# A minibinder against elongation factor Ts

The starting design is a 79-residue minibinder that lays its first strand along a strand of its target, elongation factor Ts from Alphaproteobacteria, and folds its second helix over the adjoining sheet. All structures and binding changes here are computed rather than measured, with each outcome reflecting how a structure prediction model scores the interface.

Target sequence: MGYIHNSVKDDLGKIGVLVALESNADASQLNKLGKELAMHIAATSPSSLSIEDLSSELVDRERKVLIDQAMSSGKPEEIAKKMVEGRLRKFYSEVVLLEQVFVIDGETKVSDVIKKFSKEINKDIKINSFIRFNLGEGIEKDTKNFAEEVAEQLSD

Starting binder: GREIYIKSFMRLGPGGEEFFPGAIRIRSFKDLERHLARYFRELLKKYAKDPELKRLIEELEKEFRKELRKLERLIRRRR

Modelled complex:
Amino acid sequence: MGYIHNSVKDDLGKIGVLVALESNADASQLNKLGKELAMHIAATSPSSLSIEDLSSELVDRERKVLIDQAMSSGKPEEIAKKMVEGRLRKFYSEVVLLEQVFVIDGETKVSDVIKKFSKEINKDIKINSFIRFNLGEGIEKDTKNFAEEVAEQLSD
Amino acid sequence: GREIYIKSFMRLGPGGEEFFPGAIRIRSFKDLERHLARYFRELLKKYAKDPELKRLIEELEKEFRKELRKLERLIRRRR
């Protein structure tokens, strides 16, 4: 709480995250995981919780972009479509929370982090939903490089 | 799972800031709004002598309340 004075004035824009966890664990058991997930979400800006939650419109637009790119390299359309499906899986790993690599360890998929933690405490855990938002946006703040700054702090 | 817990994170200081200490079990969104109001009331008291910062804190609270309402709608749809 003692940090707000300088940071709010110096950085007119802040990132906020709210994460809703659904679990039969105690709140105290969820503190570390919840904090790490929130920091991860702040750093990576996921578009959705799951692949199923992505809008078909977003996926179709991304597919078209990837097809155009593959065909511009001279690939036949049928081959381009197959290449595109592999690239779509990479796209999911970038924008879907459960498919992302957890920034805290840089290695483990978020869905697997949750599974491992659930096994460790012998409780059910899933992410219900999340919101990532810019605080103070009506004050014309700029949050460039914030994701990079958060990642540096987590490496401590 | 039958119970919902909210964890918050906000980048306000050098190491980040949590609105709520730890994960908070939700009984009702009125309880969550009360926690938010208490947090911002304490901030306003701490920085009461800085009118510019006071206005900024009031704007941040308004934005946070708006986002809490969005989260409430998301949780209700997924339950």

Binder residues 3, 5, 7, 9 and 11 form backbone hydrogen bonds with target Ser23, Leu21, Val19, Val17 and Ile15. On one side of this ladder, binder Tyr5, Lys7 and Phe9 meet a target helix. On the other, the binder's second helix covers the target's hydrophobic Leu18, Ala20, Ile131, Phe133 and Leu135. Each design is made from and compared with the baseline, the best design so far.

## The sheet face and the paired strand

The first design combines E17D, in a loop with no lasting target contact, and L71F, where Leu71 rests on target Leu18 and Ile131. It is level with the baseline by the score and is not kept. Phe71 also reaches target Val19, Ala20, Ser129 and Phe130, so there seems to be room for a ring, though no evident reward.

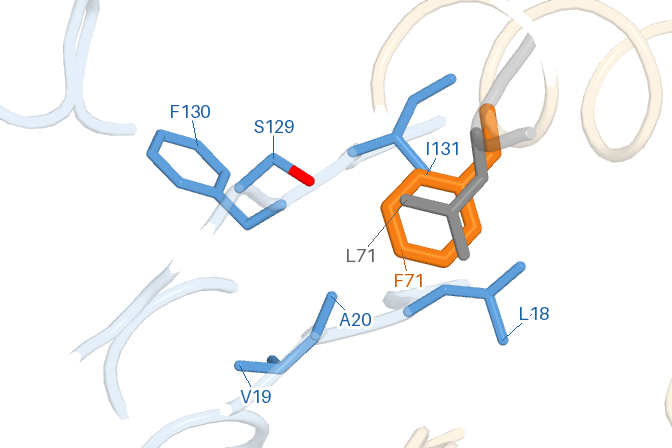
L71F beside target Leu18, Ala20 and Ile131, with the old side chain gray, the new one orange and target residues blue. The close-ups each come from a single predicted structure, whose polar contacts are dashed; a bond that most other predictions lack is treated as absent in the text.

Next come R11V and L53T. Arg11 pairs with the backbone of target Ile15, and Leu53 touches target His5 and Val8. Predicted binding is essentially unchanged, and the baseline stays. Val11 lies against target Ile15 and adds a backbone bond to target Lys14, while Thr53 keeps only the Val8 contact. Gains and losses may cancel.

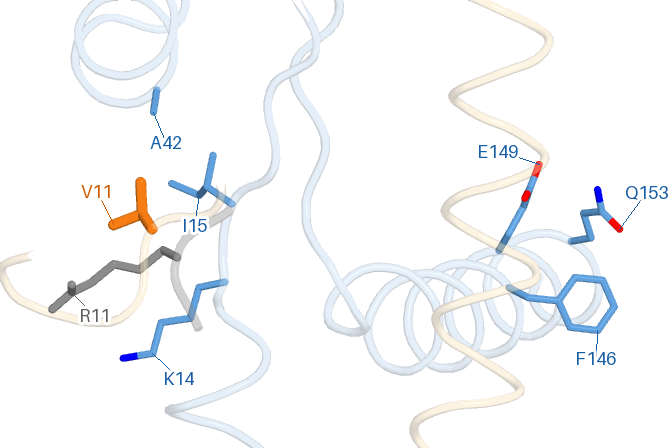
R11V with target residues including Lys14 and Ile15.

P14S changes a loop proline with no steady partner, and I75A shortens a helix residue that covers target Ala20. This design is far inferior by the score and is dropped. The binder cannot be placed reliably, so the cause is a guess: lost hydrophobic cover, a looser loop, or both.

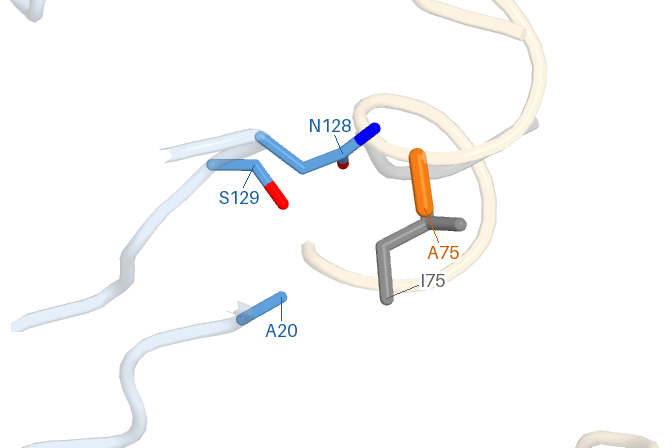
I75A with target Ala20, Asn128 and Ser129.

## Along the target helix

Y5R is paired with K46Y, at a first-helix site that does not engage the target. Tyr5 lies against target Asp26, Ala27 and Leu30 and hydrogen bonds to the backbone of target Ala25. The result is expected to be a much weaker binder and is set aside. No dependable pose emerges. Flexible, charged arginine is plausibly a poor substitute for the ring, although K46Y may contribute.

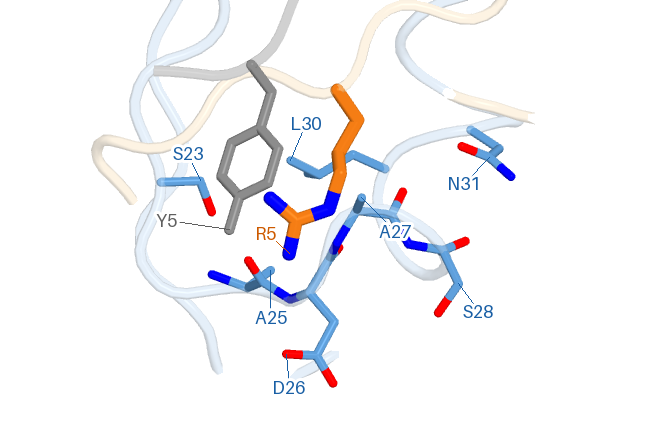
Y5R laid onto the earlier design's pose, near target Ala25, Asp26, Ala27 and Leu30.

A23I and E63D come together. Ala23, on the second strand, touches target Ala27 and makes a backbone hydrogen bond to target Asn31, while Glu63 meets target Leu135 and the backbone of Gly136. The pair is predicted to boost binding and becomes the baseline. In a shifted pose, Ile23 spans target Ala27, Leu30 and Asn31, and binder Lys7 gains a hydrogen bond to that asparagine. Asp63 only grazes target Glu137, so fuller hydrophobic packing at 23 is the likelier cause, though it is not isolated.

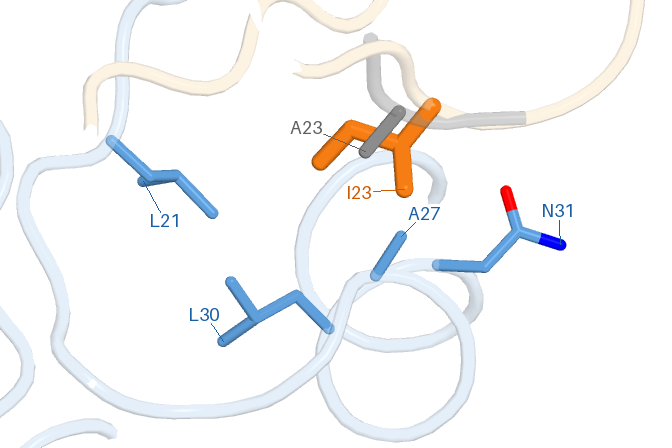
A23I with target Leu21, Ala27, Leu30 and Asn31.

## Around target Leu135 and Ile139

L53F and E59R replace second-helix residues that have no persistent target contact in this baseline. The score hardly moves, and neither is kept. The pose shifts and Arg59 meets target Ile139, but binder Leu56 loses it, and Phe53 finds no partner. This looks like one peripheral contact traded for another.

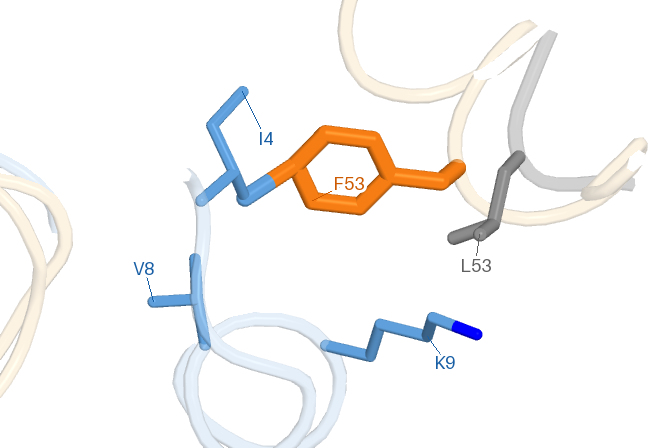
L53F near target Ile4, Val8 and Lys9, with the old binder laid onto the new pose.

M10F alters a strand residue touching target Leu135, and R27K a loop residue outside the interface. The pair is computed to be neutral, leaving the baseline in place. Phe10 touches the same leucine, apparently doing no more than methionine does.

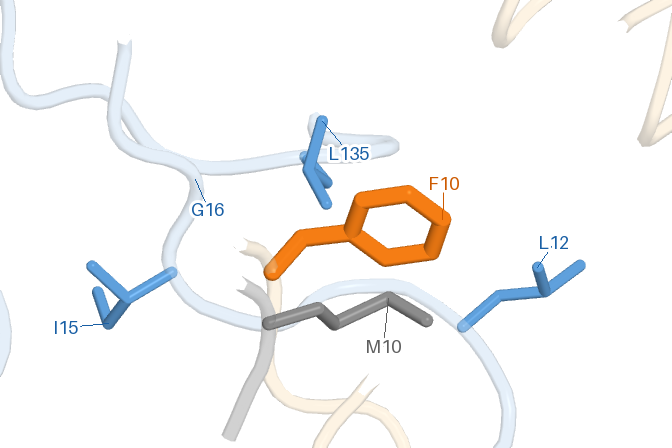
M10F with target Leu12, Ile15, Gly16 and Leu135.

## The middle and end of the first strand

K7A arrives with D63E, which restores the starting glutamate. Lys7 lies along target Gly34 and Lys35 and bonds to Asn31, while Asp63 merely brushes target Glu137. This design is far superior by the score, and both replacements carry forward. The binder resettles with Ala7 against target Gly34 and Glu63 on target Phe133 and Leu135. Binder Leu60 gains target Phe133, and binder Phe64 gains target Gly16. A methyl group probably fits well opposite glycine, and it removes a positive charge near target Lys35, but Glu63 may share the credit.

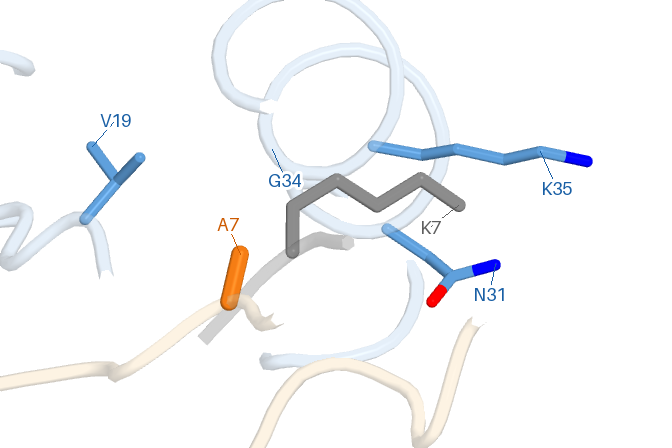
K7A with target Val19, Asn31, Gly34 and Lys35.

A7Q lengthens the side chain facing target Gly34, while K46L changes the noncontacting lysine. The combination is computed to be unfavorable and is discarded. Gln7 keeps the backbone pairing and adds contacts with target Val19 and Lys35. These may reflect crowding more than useful packing.

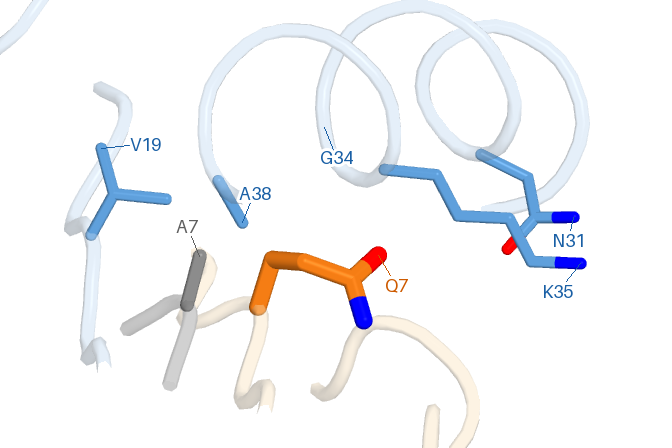
A7Q near target Val19, Gly34 and Lys35, with the old binder laid onto the new pose.

L12H and K46Q follow. Leu12 skims target Gly13 and Lys14, and Lys46 has no target partner. The pair is predicted to diminish binding, so the baseline holds. His12 makes only glancing contacts with target Ser7, Asp11 and Lys14. The pose shifts, taking binder Leu60 off target Phe133 and binder Phe64 off target Gly16, which may account for the loss.

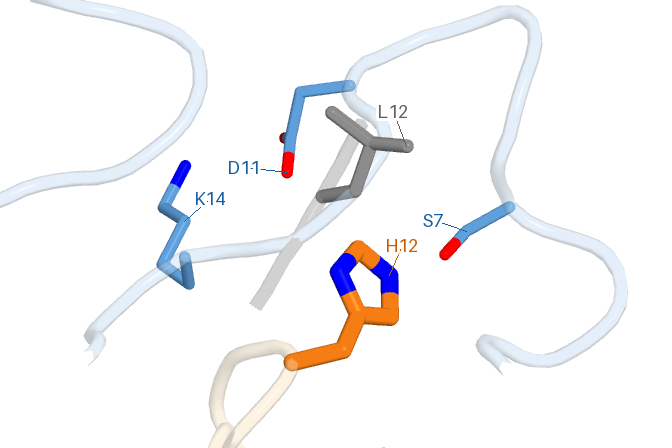
L12H near target Ser7, Asp11 and Lys14, with the old binder laid onto the new pose.

A7I puts a branched side chain where alanine meets target Gly34, and F19Y changes a loop residue with no steady contact. The design is inferior by the score and is not adopted. Ile7 reaches target Val19 and Leu21 as well, and the binder moves. With lysine, glutamine and isoleucine designs all trailing the alanine one, small size seems to matter here, although each comparison includes a second replacement.

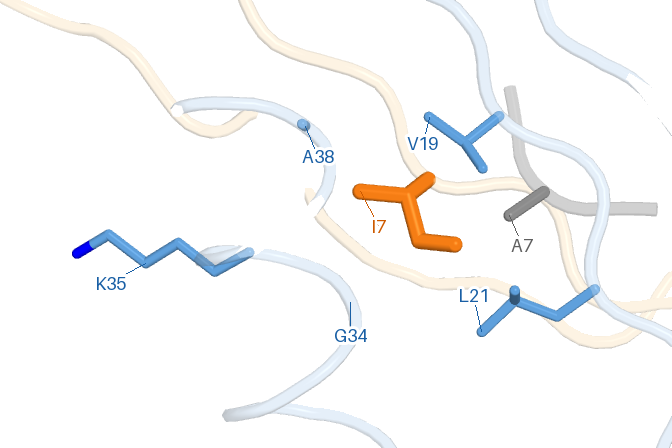
A7I with target Val19, Leu21, Gly34, Lys35 and Ala38.

F9M and F19I remove two rings. Phe9 sits on target Ala38, Met39 and Ala42, whereas Phe19 has no regular partner on the target. This is expected to be a far weaker binder and is rejected. Met9 retains the backbone pairing but, of those three, touches only Ala42, and Ile19 stays unengaged. A broad ring probably covers the small alanines better, though Phe19 could also support the binder's own fold.

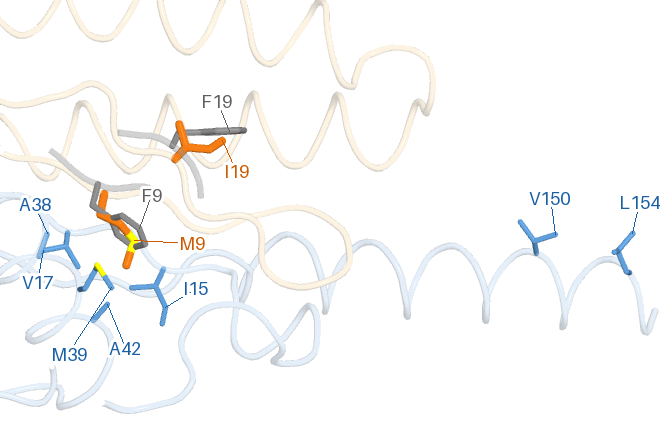
F9M and F19I with target residues including Val17, Ala38, Met39 and Ala42.

## The second helix over the sheet

K46V, again outside the interface, accompanies F64Y. Phe64 lies over target Gly16, Leu18 and Phe133. The pair is computed to be unfavorable and is left behind. Tyr64 keeps those contacts and hydrogen bonds to the backbone of target Val17, but the pose shifts and binder Leu60 leaves target Phe133. The new bond may not repay the cost of burying a hydroxyl. However, every design replacing Lys46 has lost ground, so an indirect effect there remains possible.

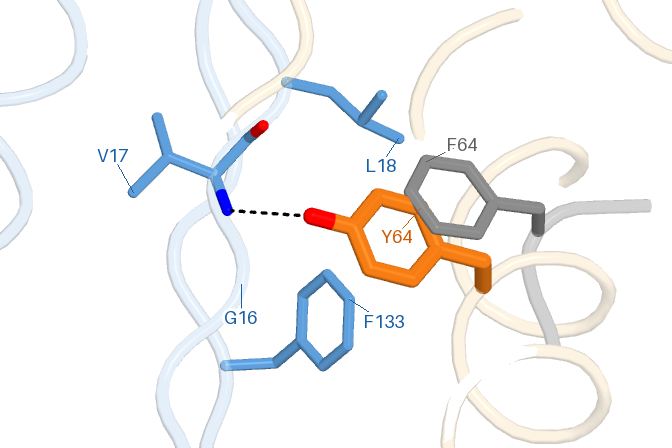
F64Y with target Gly16, Val17, Leu18 and Phe133.

E3G is combined with E67T. Glu3 pairs with target Ser23 through its backbone alone, and Glu67 lies on target Ile131 and Phe133. The design is expected to be a stronger binder and takes over as the baseline. Gly3 preserves the pairing, while Thr67 keeps both contacts and adds target Leu18. An uncharged side chain bearing a methyl plausibly suits this hydrophobic patch better than a carboxylate, though the two replacements are not tested apart.

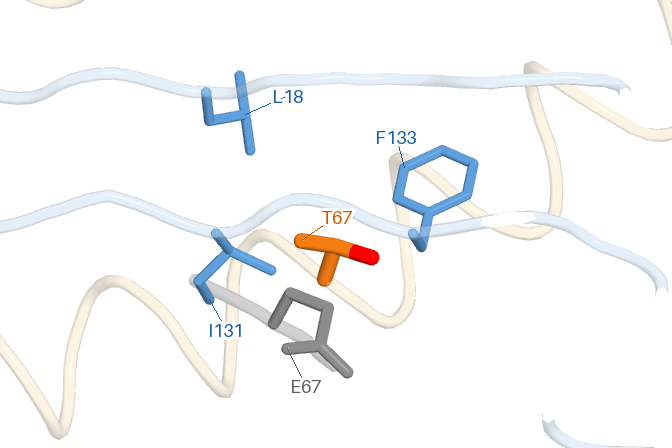
E67T with target Leu18, Ile131 and Phe133.

E17N, at the noncontacting loop site, comes with L74Y, where Leu74 covers target Ser129 and Ile131. Together they are predicted to diminish binding, and neither is retained. Tyr74 finds no stable contact, and in the altered pose binder Thr67 and Leu71 both lose target Leu18, with Thr67 also losing target Ile131. The larger ring seems to unseat this stretch of helix.

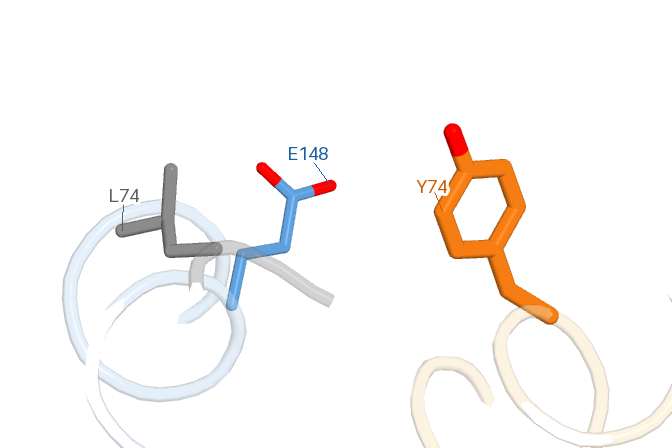
L74Y with target Glu148, the old binder laid onto the new pose.

## The rim of the interface

R11Q and R78N replace two arginines. Arg11 pairs with target Ile15, while Arg78 forms a salt bridge with target Asp53 and both touches and hydrogen bonds to target Asn128. The design is comparable by the score, so the baseline stands. Gln11 and Asn78 keep the hydrogen bonds. The lost salt bridge may be worth little, or may be offset by a new one between binder Arg2 and target Asp124.

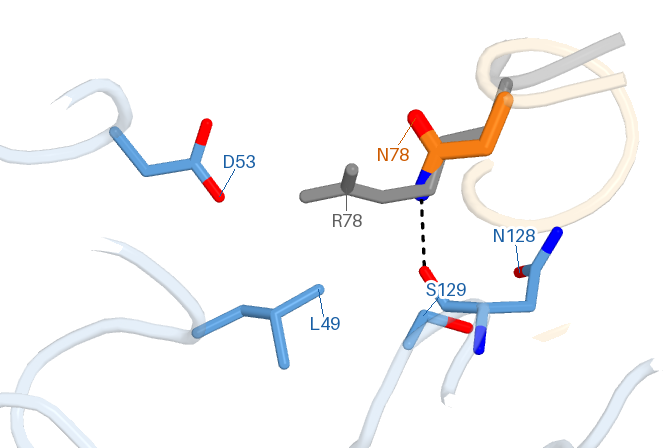
R78N with target Leu49, Asp53, Asn128 and Ser129.

G1L and R55L add leucines where Gly1 lightly brushes target Ser23 and Asn24 and Arg55 has no lasting contact. Predicted binding stays about the same, as does the baseline. Neither leucine gains a contact, so presumably little new surface is buried.

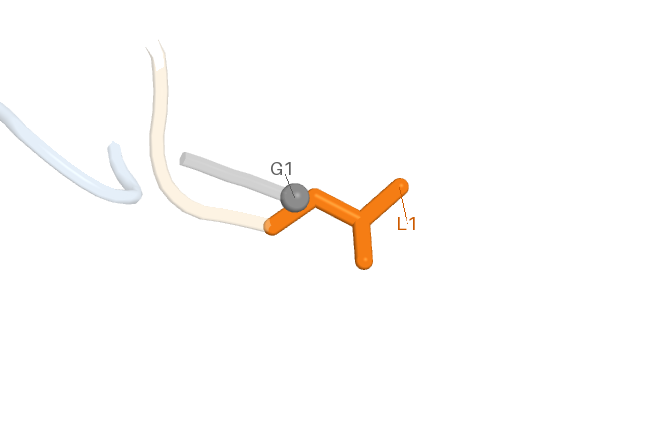
G1L, with no target residue close enough to be drawn.

R11E reverses the charge of the residue paired with target Ile15, and I23L reshapes the one on target Ala27, Leu30 and Asn31. The pair is computed to make little difference and is not carried forward. Glu11 keeps the backbone pairing, which seems to be this position's main job. Leu23 covers the same patch as isoleucine and adds a backbone hydrogen bond to target Asn31, suggesting that either shape serves.

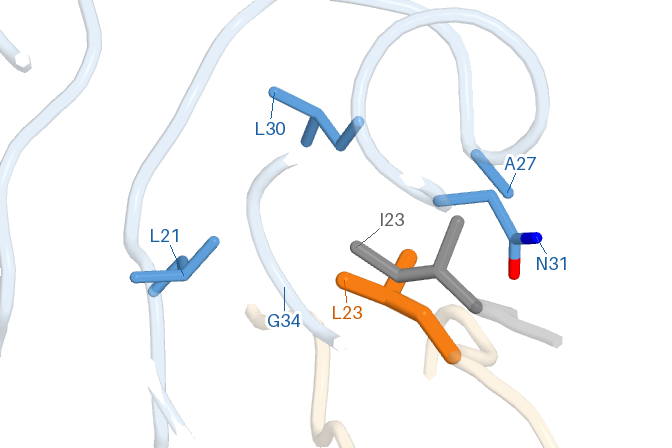
I23L with target Leu21, Ala27, Leu30, Asn31 and Gly34.

## The whole interface

The best design overall carries E3G, K7A, A23I and E67T. It is far superior to the start by the score, and its interface is predicted with confidence.

Final binder: GRGIYIASFMRLGPGGEEFFPGIIRIRSFKDLERHLARYFRELLKKYAKDPELKRLIEELEKEFRKTLRKLERLIRRRR

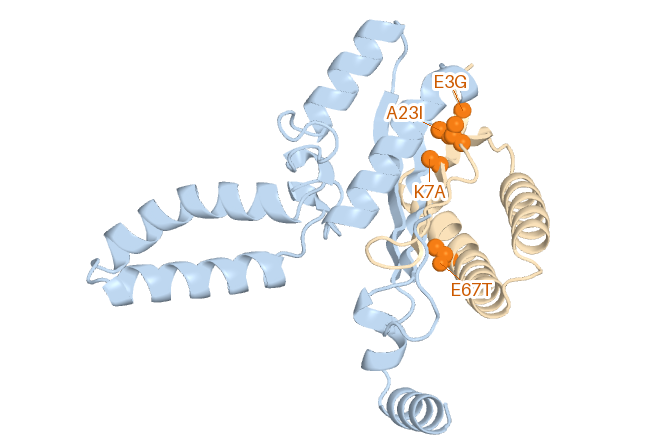
The final complex, with the target pale blue, the binder pale orange and side chains that differ from the start as orange spheres.

The predictions favor a binder that pairs a strand with the target from Ile15 to Ser23 and packs closely on both sides of it. Facing the target helix, they favor aromatic rings at binder positions 5 and 9, a small alanine at 7 opposite target Gly34, and isoleucine or leucine at 23. Binder position 11 works mainly through its backbone and accepts varied side chains.

Over the sheet, they favor a largely hydrophobic helix face of binder Leu60, Phe64, Thr67, Leu71, Leu74 and Ile75, with Glu63 alongside and room for phenylalanine at 71. Extra hydrophobic groups at the rim bring no predicted gain, and the salt bridge from binder Arg78 appears dispensable.

The changes to avoid, on these predictions, are bulk at binder position 7, loss of the rings at 5 or 9, tyrosine at 64 or 74, and alanine at 75. Because the replacements come in pairs, each preference is an inference, and it is prudent to keep binder Pro14, Phe19 and Lys46 as well.